Biochemist: The surface this antibody Fv covers takes in a helix and the neighboring strands and loops of a pyridoxamine 5'-phosphate oxidase N-terminal domain-containing protein from the Terrabacteria group.

The target is: MSYTFNDPAIQNFLADGTRTGHLAYTASDGRPLTVPIWFVVDGDRLAFNTGATTAKARAMQRDPRVALCVDLQEPPYGFVTVQGAVELSDDLSEVARIAAACGGRYMGADRAEEFGARNGVPGELVVWITPTKVIAQLDATA

The starting Fv is: VH: QVQLQESGAELVRPGASVKLSCKASGYKNTYTPMNWVKQRPGQGLEWIGNILPADGDTNYNQKFKDKATLTVDKSSNTAYIQLSSPTSEDSAVYYCTRGKPIPDYWGQGTTLTVSA VL: DIQLTQSPALMSASPGEKVTMTCSASSSIDFVYWYQQKPRSSPKPWIYLTSFLASGVPARFSGSGSGTSYSLTISSMEAEDAATYYCQQNYLARLTFGGGTKLELK

Numbering is sequential along each chain, with no antibody scheme. How do the partners meet?

Structural biologist: All structures and binding effects here are computed, and none has been tested experimentally. VH faces target R58, Q61 and R62 on the helix and reaches E87 and D90. VL covers target R65, A85, T130 and T132 on the strands.

Biochemist: What does VL D30L do?

Structural biologist: Predicted binding is greatly reduced. The aspartate, in CDR-L1, lies against target R65 and forms a salt bridge with it. Leucine cannot pair with that charge, but the variant yields no reliable bound structure, so the cause is uncertain.

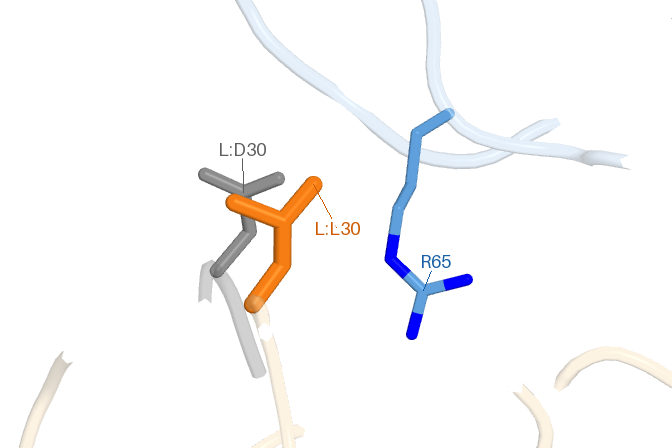
VL D30L beside target R65, with the old side chain gray, the new one orange and target residues blue. Throughout, dashed lines are the polar contacts of just the one model drawn; the discussion ignores those that don't recur across predictions.

Biochemist: And VH T58V?

Structural biologist: Predicted binding is essentially unchanged. Threonine and valine both just graze target R62 from CDR-H2, so the hydroxyl seems to matter little. Threonine stays.

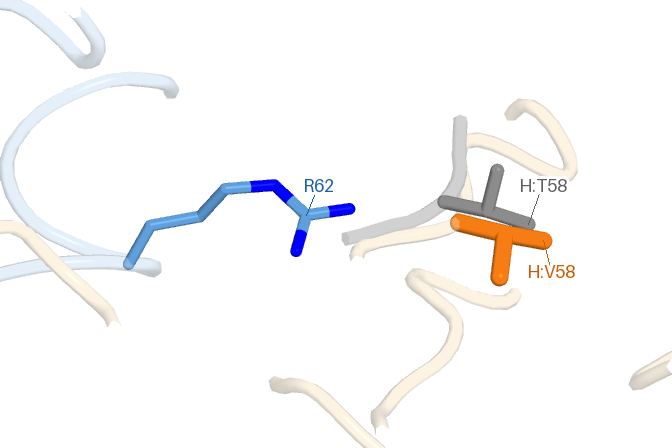
VH T58V beside target R62.

Biochemist: What about VL L49M?

Structural biologist: It is expected to hurt badly. This CDR-L2 leucine rests on target A85, T130 and T132, and with methionine the Fv cannot be placed with confidence. A compact, branched side chain may suit that strand surface better than a long, flexible one.

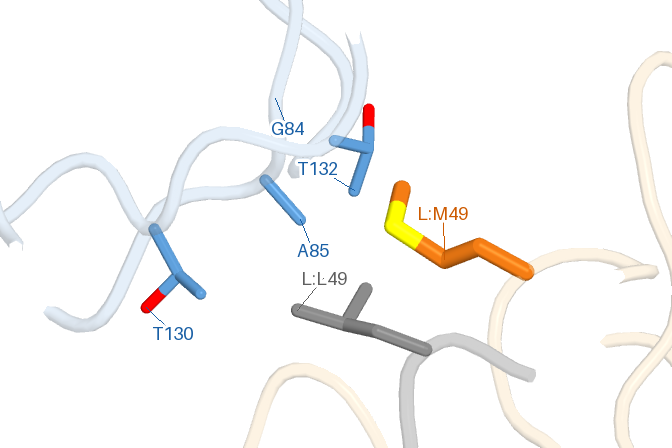
VL L49M with target G84, A85, T130 and T132.

Biochemist: How does VL F31G fare?

Structural biologist: It is computed to be highly unfavorable. The CDR-L1 ring covers target R65 and A85. Glycine removes that packing surface and may loosen the loop, which could explain why no dependable complex emerges.

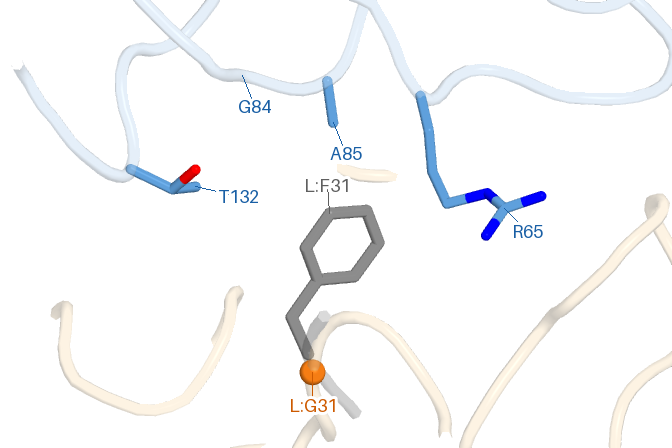
VL F31G with target R65, G84, A85 and T132.

Biochemist: What happens with VH Y31W?

Structural biologist: Predicted binding is greatly improved, and this becomes the working design. In CDR-H1, tyrosine touches target A52 and makes a backbone hydrogen bond to Q61. Tryptophan spreads across target A52, A57, Q61, L88, D90 and L125, so its larger ring probably fills this partly hydrophobic patch better.

The Fv also shifts. VH N29 now hydrogen-bonds to the backbone of target L88 and leans on S89, while the VH T30 backbone bonds to target D90. In exchange, VH P33 loses its packing against target Q61, and target R62 loses its hydrogen bond with VH N50 and its salt bridge with VH D57.

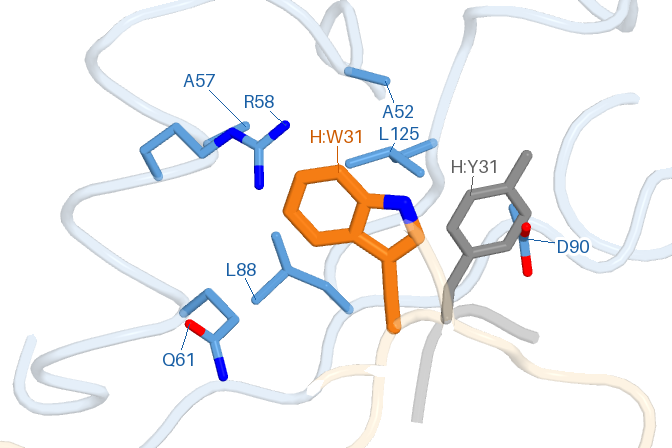
VH Y31W, with the old binder overlaid on the new pose, among target A52, A57, Q61, L88, D90 and L125.

Biochemist: On that background, what does VH N29Y do?

Structural biologist: It is predicted to impair binding. Tyrosine gives up asparagine's contacts with target L88 and S89 and finds no lasting replacement. The Fv moves, bringing VH K28 against target D90 but breaking the bonds from VH T30 to that residue. The ring is probably too bulky to stand in for a small amide.

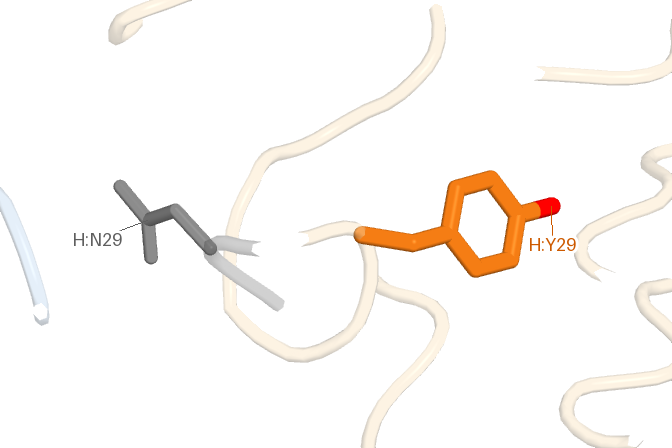
VH N29Y, with the old binder overlaid on the new pose and no target residue near enough to draw.

Biochemist: And VH L52F?

Structural biologist: This is expected to hurt. The CDR-H2 leucine touches target Q61, and phenylalanine reaches R62 as well. The pose shifts, restoring the salt bridge from VH D57 to target R62, but VH N29 loses target L88 and S89, and VH T30 loses its backbone bond to target D90. Those losses appear to outweigh the gains on the helix.

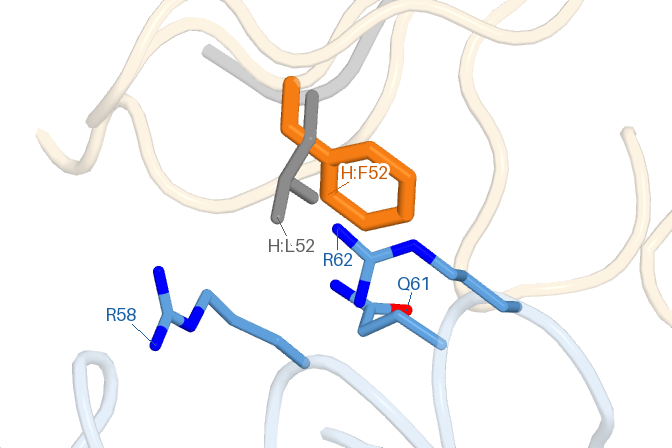
VH L52F, with the old binder overlaid on the new pose, beside target R58, Q61 and R62.

Biochemist: What comes of VH K100H?

Structural biologist: Predicted binding is sharply reduced. Lysine, in CDR-H3, forms a salt bridge with target E87. Histidine instead hydrogen-bonds to the backbone of target M60 and Q61 and presses against Q61 and L88. These contacts alone don't explain the drop, though lodging a polar ring there may be costly.

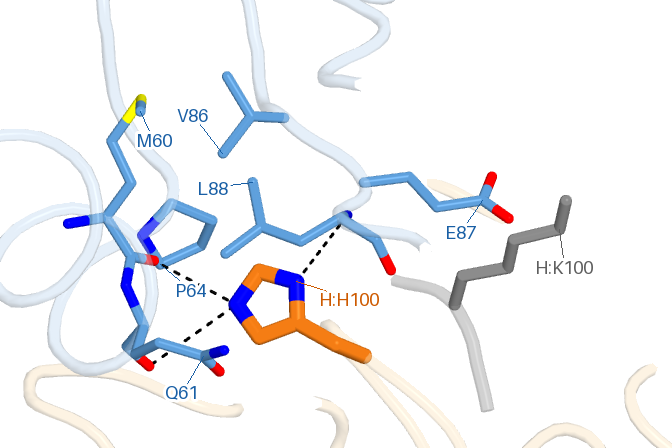
VH K100H, with the old binder overlaid on the new pose, near target M60, Q61, E87 and L88.

Biochemist: What about VL D30Y?

Structural biologist: Predicted binding stays about the same, and aspartate is retained. Tyrosine loses the salt bridge but still lies against target R65, and VL F52 gains contact with target T132. An aromatic ring can pair well with arginine, which may compensate. Lost charge alone therefore seems a poor explanation for the leucine result, although that variant lacks VH Y31W.

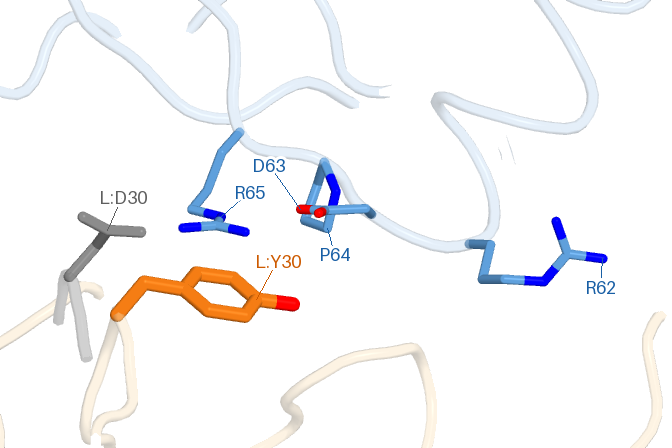
VL D30Y with target R62, D63, P64 and R65.

Biochemist: How does VH T30Y turn out?

Structural biologist: It is computed to be strongly unfavorable. This CDR-H1 threonine hydrogen-bonds to target D90 through both backbone and side chain. Tyrosine keeps only the backbone bond, and VH W31 loses contact with target A57. Threonine's hydroxyl apparently sits at the distance the carboxylate needs, whereas tyrosine's projects too far.

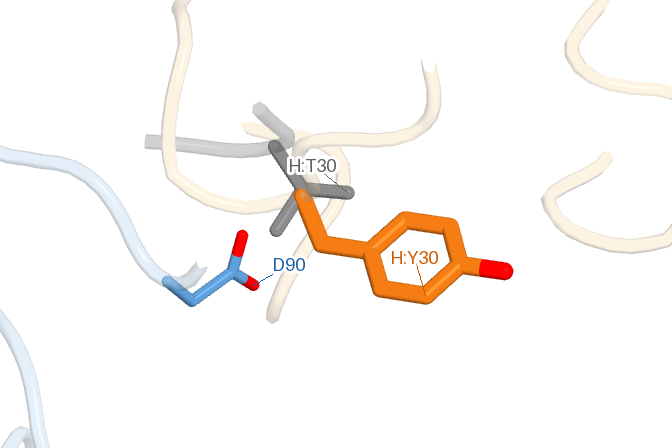
VH T30Y beside target D90.

Biochemist: And VH K100L?

Structural biologist: It leaves predicted binding roughly unchanged, so lysine stays. Leucine loses the salt bridge to target E87 and makes no persistent contact. That suggests the bridge is dispensable, and that histidine's penalty comes from what it introduces.

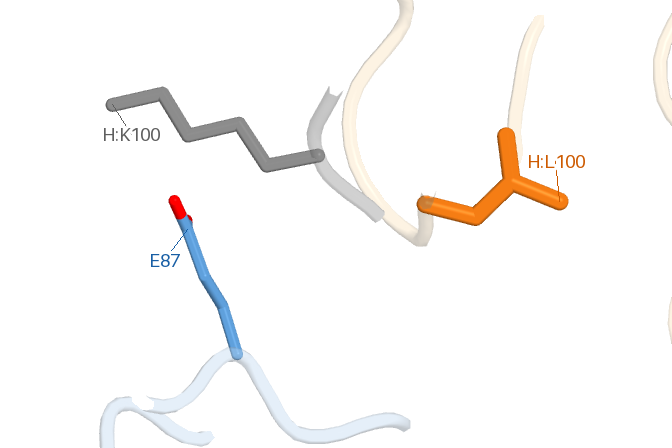
VH K100L beside target E87.

Biochemist: What does VH P33R do?

Structural biologist: It is predicted to improve binding, and it joins VH Y31W in the working design. Proline only brushes target Q61 from CDR-H1, whereas arginine lies against it and forms a hydrogen bond. A long hydrogen-bond donor plausibly suits that glutamine. Meanwhile, VL F31 trades target R65 for T132, and VL A93 loses its packing against target R62.

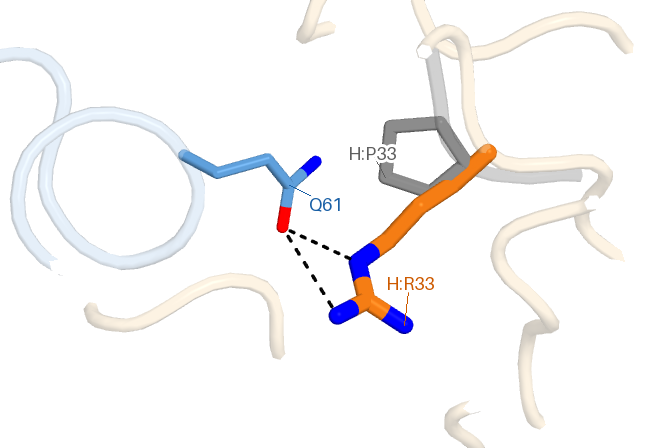
VH P33R beside target Q61.

Biochemist: How about VH N29S?

Structural biologist: Predicted binding is reduced. Asparagine now bonds to the backbone of both target L88 and D90. Serine keeps the S89 contact and the D90 backbone bond, and adds a bond to the D90 side chain, but it misses L88, probably because it is shorter. VL L49 also loses target A85.

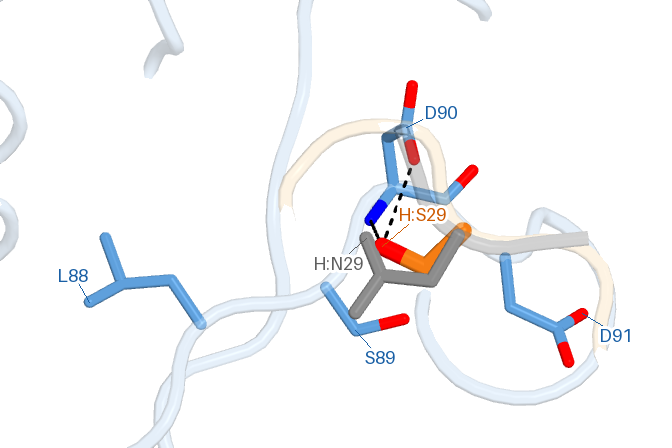
VH N29S with target L88, S89, D90 and D91.

Biochemist: What is the effect of VH P103L?

Structural biologist: It is expected to help, and it enters the working design. Neither residue makes sustained contact with the target from this CDR-H3 position, so the contacts offer no explanation. Replacing proline might let the loop settle differently.

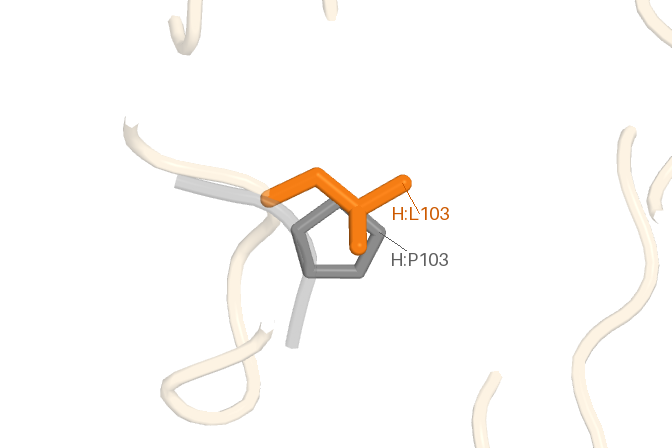
VH P103L, with no target residue near enough to draw.

Biochemist: With that leucine present, what does VH N29S do?

Structural biologist: The substitution is again computed to be unfavorable, and asparagine stays. Serine once more swaps the target L88 backbone bond for one to the D90 side chain. VH W31 gains a backbone bond to target Q61, and VL Y91 and A93 meet target R65 and R62, respectively, apparently without making up the difference.

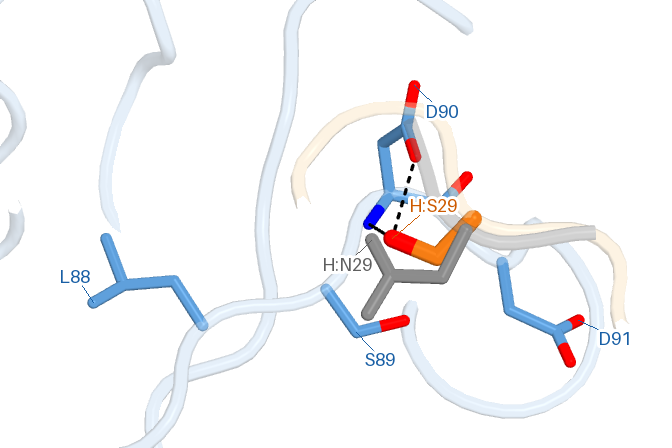
VH N29S near target L88, S89, D90 and D91.

Biochemist: Which design comes out best overall?

Structural biologist: The one carrying VH Y31W+P33R+P103L, with VL unchanged. Its predicted binding is greatly improved over the start, and its interface is modeled with confidence.

Its sequence is: VH: QVQLQESGAELVRPGASVKLSCKASGYKNTWTRMNWVKQRPGQGLEWIGNILPADGDTNYNQKFKDKATLTVDKSSNTAYIQLSSPTSEDSAVYYCTRGKPILDYWGQGTTLTVSA VL: DIQLTQSPALMSASPGEKVTMTCSASSSIDFVYWYQQKPRSSPKPWIYLTSFLASGVPARFSGSGSGTSYSLTISSMEAEDAATYYCQQNYLARLTFGGGTKLELK

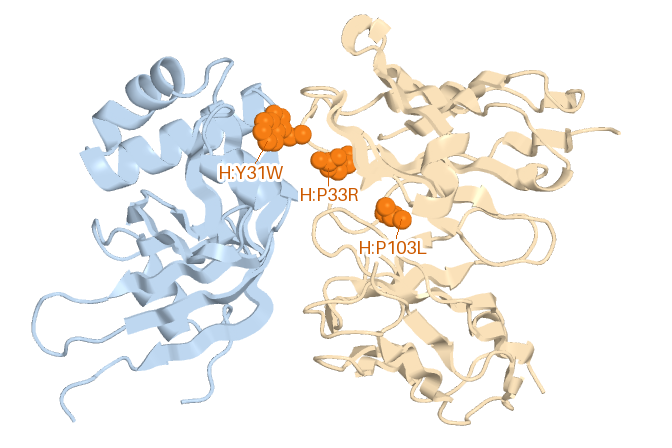
The whole final complex, with the target pale blue, the binder pale orange and side chains that differ from the start as orange spheres.

Biochemist: So what does this target want from a binder?

Structural biologist: The predictions favor an interface built around CDR-H1. They call for a large aromatic, tryptophan, at VH 31 against target A52, A57, L88 and L125. Beside it, they prefer polar groups of suitable reach: VH N29 for the backbone of target L88 and D90, VH T30 for the D90 carboxylate, and VH R33 for target Q61. Leucine is favored over phenylalanine at VH 52 and, for unclear reasons, over proline at VH 103.

On the target's strands, the predictions favor keeping aromatic VL F31 and branched VL L49, with aspartate or tyrosine at VL 30 facing target R65. VH 100 accepts lysine or leucine. They argue against tyrosine or serine at VH 29, tyrosine at VH 30, histidine at VH 100, leucine at VL 30, glycine at VL 31 and methionine at VL 49. Extra contacts elsewhere seem a poor trade for the CDR-H1 hydrogen bonds to target L88 and D90.